Design review of an antibody Fv against Mucilaginibacter PhoP

The surface this antibody covers is a stretch of loop and the helices beside it, where exposed hydrophobic side chains lie among acidic ones. It belongs to PhoP, the two-component system alkaline phosphatase synthesis response regulator from Mucilaginibacter, and the sequence used may be a single domain of that protein. All structures and binding effects described here come from computation, with no experimental measurement behind them.

Target sequence: MKTALIIEDDKDTLDILGYIVNDIGLKNVNSRTILTTHEIYELSPHIILLDHFLNMKLGDNLCLKIKSDPAIKHIPVIMLSTHLNIEVIAKKSLADTYLAKPFDIGDLTGLINTFII

Starting design: VH: QVQLVQSGGGVVQPRRSLRLSCAASGFTISKYSMHWVRQAPGKGLEWVAVIYSKGGNKYYADSVKGRFTVSRDNSKNTLYLQMNSLRAEDTSVYYCARLPTLKVGPKPPKKQSDTWGQGTLVTVSS VL: QPVLTQPPSASGSPGQRVTISCSGSSSNFRPLGVNWYQQLPGTAPKLLIYSNNQRASGVPDRFSGSKSGTSASLAISGLQSEDEAVYYCAAEILKSLVTLVFGGGTKLTVL

A model of the two together, with the target as the first chain:
């Protein structure tokens, strides 16, 4: 079974995201805090949902670290953010794609499916 | 002024095809989930299809799956419903609509609204 | 296939309060959000309530929504003759890849 790592500090949002990925057949691995690239390597998720929850710098910083690490850069990263410039932030962080919050559940499931074969 | 204007209805024979159009003004159709909802004469509302904004995912009611296709043309700001292999039970008024859907994230401070087209009658009869 | 059940009819006198129920199966009716729509004769539907209890833009305070478990309710207080309409509940059902389902509708008569 494929896994989705979800990084989101808001508990209610994290629970909803977990429910969404479970509904489409993925096992969720939830984190309310930022993980190190080593921790991500040990988890080896098939996709990462990276939600902004601290000072905005930490979310895009982690994505860039993932995409700079040869062992894990292949893992798709979808950035989720309320930030008005999320498109620019996602491009600079080398994220695979993004969703501006608030977003439709169907938009998220659609994007995940484009990455999961 | 936010508006949906529909066209393309009419009387058709069974097993024939018809395409409905729904032109949007006052908003960009590609930024919203767009729905088709139908209502048979004297009956209730039946959801038909949705096309989501990001990723372009499409979902259909079981009653139309494999026969109907929802699509949009962003350059014309227009939503379409291609209806193939029409049956008598497809006879309905068809509405296009921008409807609130479940969202993930902070509740927006502004109240949401809906927008419906005026409805287009499709009659399938021999 | 998910089903939302509403009473086929309801009635009330002007100035009174009426409630309209909407029930789903327990596993598929978890709170993804219930919307309520009003349809006046010969017109397109109009959103009243979204996300269980949020009034849509322009909807008066006398319309309210609630959800408890597998059931949702629309309440109309201060009933007026122009409230005579058909009322539909609707929900997004995640178990079938995010599909929308309407209830059968409730015809409200103002006596």
């Amino acid at each position: 079974m494929k896994t989705a790592l979800i990084i989101e500090d808001d508990k209610d949002t994290l629970d909803i995201l977990g429910y969404i990925v479970n509904d489409i057949g993925l096992k969720n691995v939830n984190s309310r805090t930022i993980l190190t690239t080593h921790e991500i390597y040990e988890l080896s998720p098939h996709i990462i949902l990276l939600d902004h929850f601290l000072n905005m710098k930490l979310g895009d910083n982690l994505c860039l670290k993932i995409k700079s690490d040869p062992a894990i850069k292949h893992i798709p990263v979808i950035m989720l953010s309320t930030h008005l410039n999320i498109e620019v932030i996602a491009k600079k962080s080398l994220a695979d794609t993004y969703l501006a919050k608030p977003f439709d559940i169907g938009d998220l499931t659609g994007l995940i499916n484009t990455f999961i074969i | 002024q936010v508006q949906l204007v529909q066209s393309g209805g009419g009387v058709v024979q069974p097993r024939r095809s018809l395409r409905l159009s729904c032109a949007a003004s006052g908003f960009t159709i590609s930024k919203y989930s767009m729905h088709w909802v139908r209502q048979a004469p004297g009956k209730g509302l039946e959801w038909v299809a949705v096309i989501y904004s990001k990723g372009g995912n499409k979902y259909y009611a079981d009653s139309v799956k494999g026969r109907f296709t929802v699509s949009r043309d962003n350059s014309k700001n227009t939503l379409y419903l291609q209806m193939n292999s029409l049956r008598a039970e497809d006879t309905s008024v068809y509405y296009c609509a921008r409807l609130p859907t479940l969202k993930v994230g902070p509740k927006p401070p502004k109240k949401q609204s809906d927008t419906w087209g005026q409805g287009t009658l499709v009659t399938v009869s021999s | 296939q998910p089903v939302l059940t509403q009473p086929p009819s309801a009635s009330g006198s002007p100035g009174q309060r009426v409630t309209i129920s909407c029930s789903g199966s327990s596993s598929n009716f978890r709170p993804l959000g219930v919307n309520w729509y009003q349809q006046l004769p010969g017109t397109a539907p109009k959103l009243l309530i979204y996300s269980n209890n949020q009034r849509a833009s322009g909807v008066p305070d006398r319309f309210s929504g609630s959800k408890s478990g597998t059931s949702a309710s629309l309440a109309i207080s201060g009933l007026q003759s122009e409230d005579e309409a058909v009322y539909y509940c609707a929900a997004e059902i995640l178990k079938s890849l995010v599909t929308l389902v309407f209830g059968g509708g409730t015809k409200l008569t103002v006596l």

Binder residues carry H: for the heavy chain or L: for the light chain, and residues without a prefix are the target's. Numbering is sequential along each chain and follows no antibody scheme. Each variant is built on and compared with the reference, the best design up to that point.

The first variant is H:S33L in CDR-H1, where the serine hydrogen-bonds to Asp104 in the target loop. It ranks worse than the starting design, which remains the reference. Leucine rests against Asp104 but has no hydroxyl to offer it, and trading a polar partner for hydrocarbon beside a carboxylate is the likely cost. Nearby, L:Leu32 gains contact with Ile105 while H:Leu102 loses it.

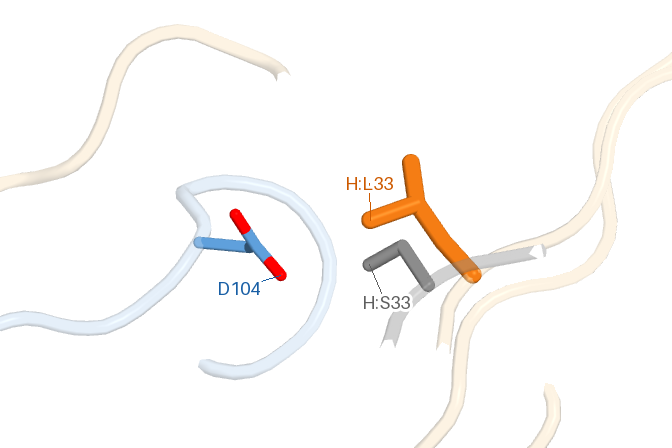
H:S33L beside Asp104, with the old side chain in gray, the new one in orange and the target in blue. Dashes in these pictures mark polar contacts in a single prediction; a bond that most other predictions lack is treated as absent in the text.

In CDR-H2, H:K54N replaces a lysine that lies against Leu99, Asp107 and Leu111 and makes a backbone hydrogen bond with Asp107. The swap is predicted to diminish binding and is dropped. Asparagine keeps only a packing contact with Asp107. It is probably too short to reach the leucines as lysine's long stem does, and it also gives up a positive charge near an acidic residue.

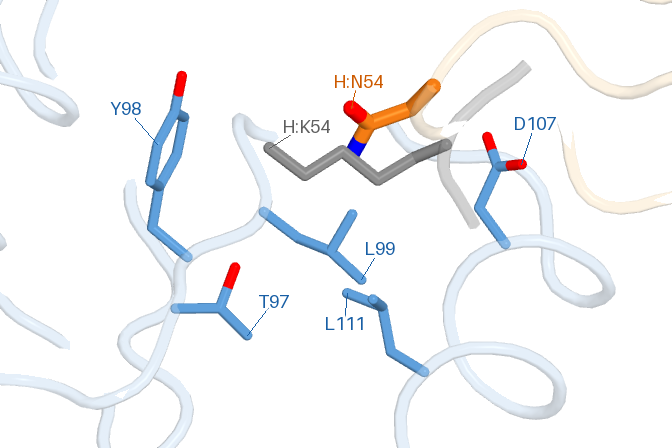
H:K54N with target residues Thr97, Tyr98, Leu99, Asp107 and Leu111.

H:L102Y alters a CDR-H3 leucine that sits against Ile105, at the start of a target helix. This variant scores above the reference and takes its place. Tyrosine keeps the Ile105 contact, L:Leu32 now meets Ile105 too, and H:Pro106 loses touch with Lys101. The broad ring may cover this hydrophobic spot more fully, although the contacts alone do not establish that.

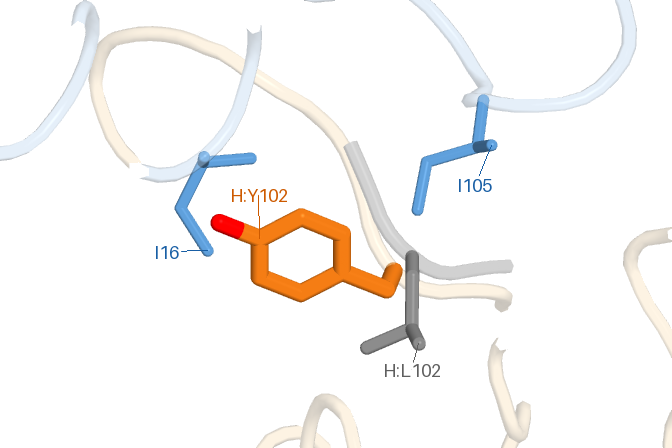
H:L102Y with target residues Ile16 and Ile105.

Back in CDR-H2, H:N57T changes an asparagine that lies over Gly110. The swap is expected to enhance affinity, so it joins H:Tyr102 in the reference. Threonine stays against Gly110 and adds a hydrogen bond to the backbone of Gly106, while L:Leu94 loses a contact with Ile105. Glycines leave a helix backbone exposed, which plausibly suits a compact side chain with a hydroxyl.

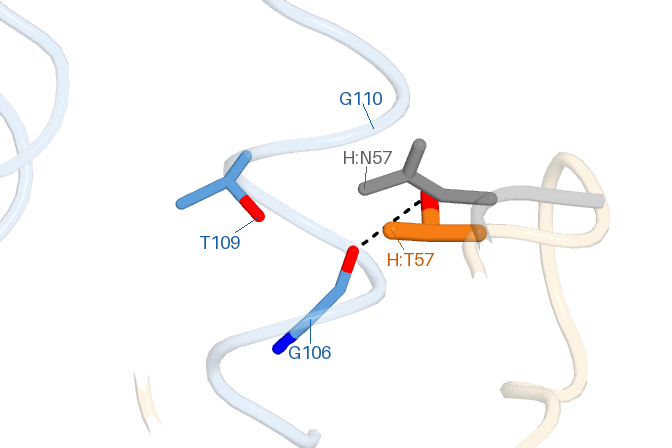
H:N57T with target residues Gly106, Thr109 and Gly110.

H:V104E puts an acid in place of a CDR-H3 valine that packs against Phe103 and shares a backbone-to-backbone hydrogen bond with it. The variant ranks far worse and is set aside. Glutamate keeps both interactions, reaches Thr13 and Ile16, and hydrogen-bonds to Thr13, while H:Lys103 gains packing against Asp104. The longer contact list probably hides the cost of burying a charge among hydrophobic side chains.

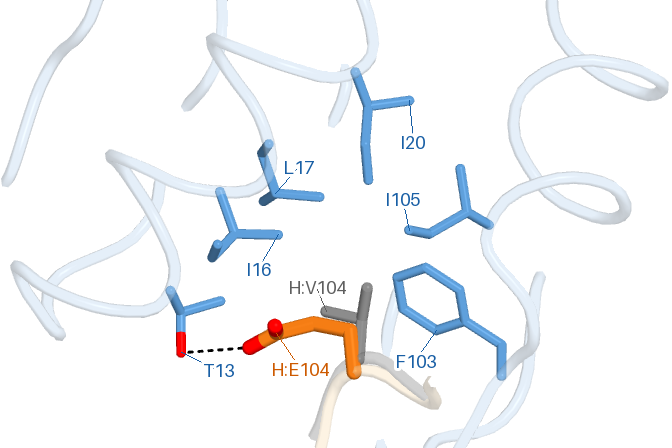
H:V104E with target residues Thr13, Ile16, Leu17, Ile20, Phe103 and Ile105.

The light chain is changed by L:R30I/K95G/V98I. L:Arg30 in CDR-L1 has no steady target contact, and in CDR-L3, L:Lys95 only grazes Asp23 while L:Val98 rests on Ile105. The combination is predicted to boost binding, and all three swaps are carried forward. L:Ile30 brushes Tyr19, both L:Gly95 and L:Ile98 make backbone hydrogen bonds to Asp23, and L:Ile98 packs against Thr109 as well as Ile105. Glycine may let the loop turn its backbone toward the carboxylate while isoleucine fills more space, but no single swap can be given the credit.

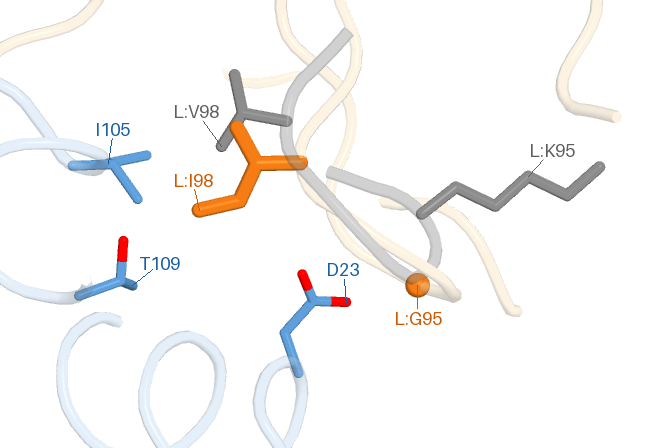
L:V98I and L:K95G with target residues Asp23, Ile105 and Thr109.

H:Y102L restores the original leucine in place of a tyrosine that, in the current reference, touches both Ile16 and Ile105. It scores far below the reference, so tyrosine stays. Leucine reaches only Ile105, and a backbone hydrogen bond from L:Leu97 to Asp23 disappears. The result agrees with the earlier swap in the opposite direction and suggests that the ring is valuable because it spans the two isoleucines.

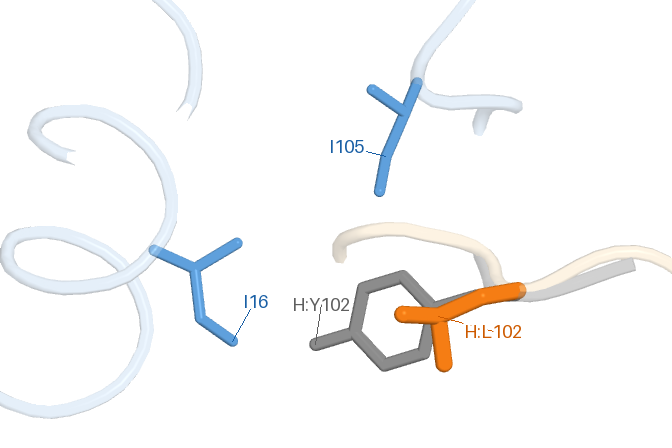
H:Y102L with target residues Ile16 and Ile105.

H:V104T exchanges one methyl group of the valine on Phe103 for a hydroxyl. Affinity is expected to be greatly reduced, and the swap is not kept. Threonine preserves the packing and the backbone bond with Phe103, though the L:Leu97 bond to Asp23 is lost. Since the shape hardly changes, the likely problem is polarity in a hydrophobic site, as with glutamate.

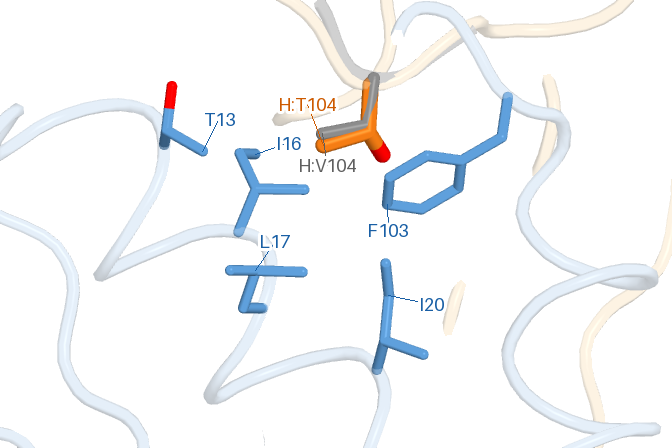
H:V104T with target residues Thr13, Ile16, Leu17, Ile20 and Phe103.

With H:Y102R, the ring across Ile16 and Ile105 gives way to a long, charged side chain. This ranks far worse, leaving the reference as it is. Arginine packs against Ile105 and gains a backbone-to-backbone hydrogen bond with it, but the Ile16 contact goes, as does the L:Leu97 bond to Asp23. Length alone does not seem to replace a flat aromatic face, and isoleucines offer nothing to offset a charge.

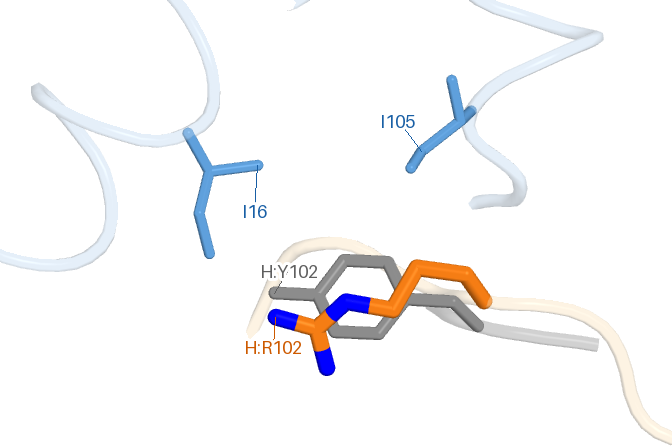
H:Y102R with target residues Ile16 and Ile105.

Another variant combines H:Y102K/V104W with L:I30L, replacing the tyrosine on Ile16 and Ile105, the valine on Phe103 and the isoleucine that brushes Tyr19. It scores far below the reference and is discarded. The complex cannot be modelled reliably, so there are no new contacts to interpret. Losing the tyrosine is a plausible cause, and tryptophan may be too bulky, but the effects cannot be separated.

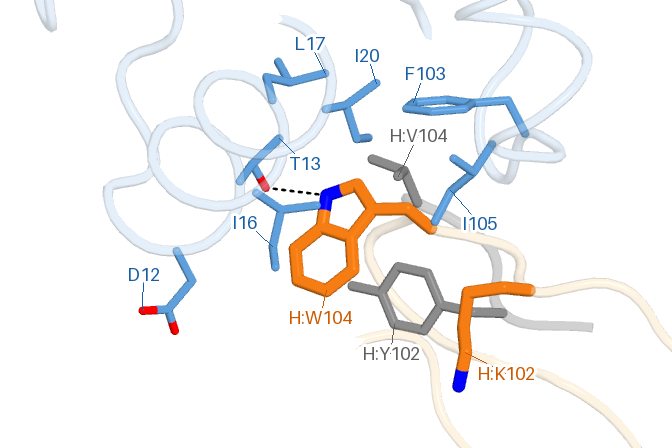
H:V104W and H:Y102K in an uncertain placement, with target residues Asp12, Thr13, Ile16, Leu17, Ile20, Phe103 and Ile105.

H:V104I lengthens the valine against Phe103 by one carbon. The variant ranks about level with the reference, which keeps valine. Isoleucine retains the packing and backbone bond with Phe103 and also reaches Leu17 and Ile20. Set beside glutamate and threonine, this suggests that staying nonpolar is what counts here, and that a little extra reach adds no clear benefit.

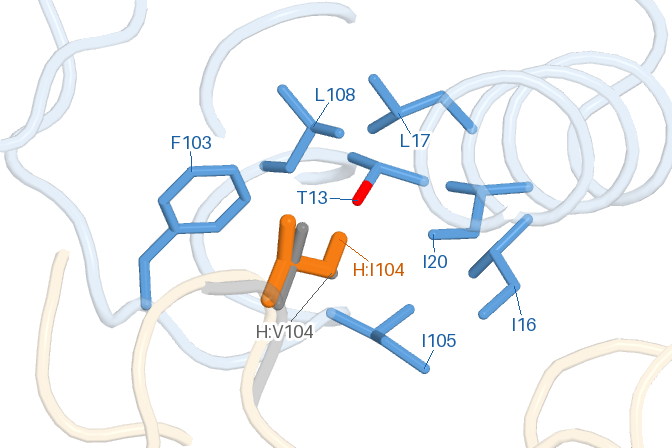
H:V104I with target residues Thr13, Ile16, Leu17, Ile20, Phe103, Ile105 and Leu108.

H:Y52K/P106S together with L:G95I touches three loops. H:Tyr52 lies over Asp104 and Gly106, H:Pro106 rests on Thr82, and the backbone of L:Gly95 bonds to Asp23. The set is predicted to diminish binding sharply and is not adopted. H:Lys52 barely reaches Asp104, H:Ser106 has no lasting contact, and L:Ile95 only grazes Asp23. Unchanged residues suffer too: H:Ser33 loses its bond to Asp104, H:Lys54 its backbone bond to Asp107, and H:Thr57 its contact with Gly110. The heavy chain appears to sit less closely, though no one swap can be blamed.

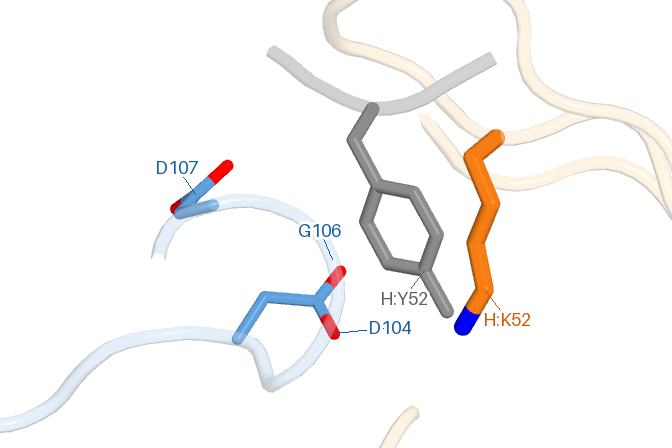
H:Y52K with target residues Asp104, Gly106 and Asp107.

H:P106Y changes only the CDR-H3 proline on Thr82. It ranks worse, and proline is retained. Tyrosine gives up Thr82 and makes just a glancing contact with Pro102. Proline probably contributes both a compact fit and a backbone restraint that the larger ring cannot supply.

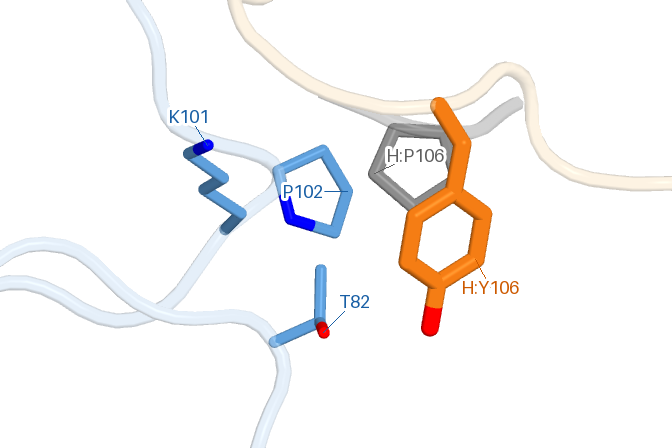
H:P106Y with target residues Thr82, Lys101 and Pro102.

In CDR-L1, L:L32A trims a leucine that lightly touches Ile16 and Ile105. Predicted binding is essentially unchanged, and the reference stands. Alanine makes no steady contact, which suggests that the leucine contributes little. The L:Leu97 bond to Asp23 also disappears here, so its loss is unlikely by itself to explain the large drops seen with swaps at H:102 and H:104.

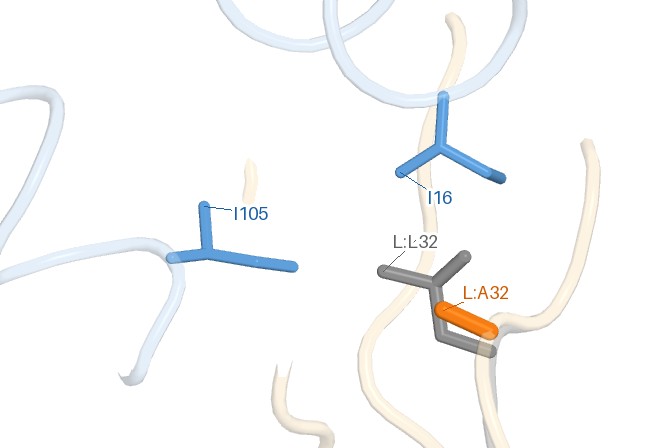
L:L32A with target residues Ile16 and Ile105.

The best design overall carries H:N57T/L102Y and L:R30I/K95G/V98I. It ranks far better than the starting design, and its interface is predicted with confidence. H:Thr57 still lies on Gly110 in this model, although its hydrogen bond to Gly106 is no longer evident.

Final design: VH: QVQLVQSGGGVVQPRRSLRLSCAASGFTISKYSMHWVRQAPGKGLEWVAVIYSKGGTKYYADSVKGRFTVSRDNSKNTLYLQMNSLRAEDTSVYYCARLPTYKVGPKPPKKQSDTWGQGTLVTVSS VL: QPVLTQPPSASGSPGQRVTISCSGSSSNFIPLGVNWYQQLPGTAPKLLIYSNNQRASGVPDRFSGSKSGTSASLAISGLQSEDEAVYYCAAEILGSLITLVFGGGTKLTVL

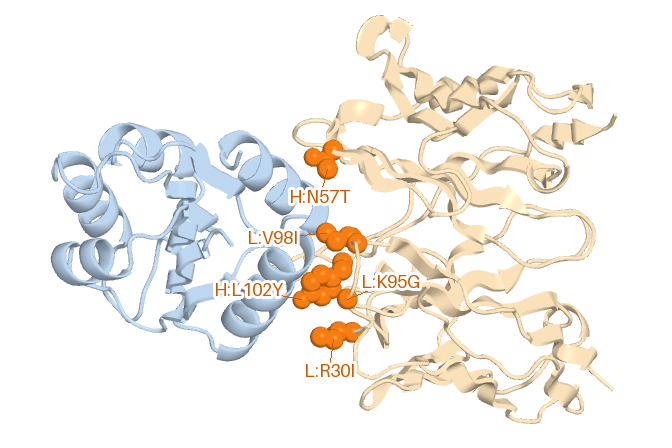
The whole final complex, with the target in pale blue, the binder in pale orange and the side chains that differ from the start as orange spheres.

On the hydrophobic part of this target, the predictions favor tyrosine at H:102, spanning Ile16 and Ile105, and valine or isoleucine at H:104, packed against Phe103 and paired with its backbone. Proline is preferred to tyrosine at H:106 beside Thr82, while L:32 tolerates a smaller side chain.

Around the acidic residues, they favor polar partners. Asp104 is held by hydrogen bonds from H:Ser33 and H:Thr101 and a salt bridge from H:Lys103, with H:Tyr52 packed alongside. The long lysine at H:54 covers Leu99 and Asp107, a compact threonine suits H:57 over Gly110, and H:Tyr59 hydrogen-bonds to Thr109. Of these, only H:33, H:54 and H:57 have been varied singly. Asp23 is met by the CDR-L3 backbone from L:Gly95 to L:Ile98, with L:Leu94 on Tyr19 and L:Ile98 on Ile105 and Thr109, an arrangement supported by the light-chain swaps as a group.

The predictions argue against polar or charged side chains at H:104, leucine or arginine at H:102, a hydrophobic replacement for H:Ser33 and a short one for H:Lys54. They favor nonpolar cover for the hydrophobic patch, even where a polar side chain would add a hydrogen bond.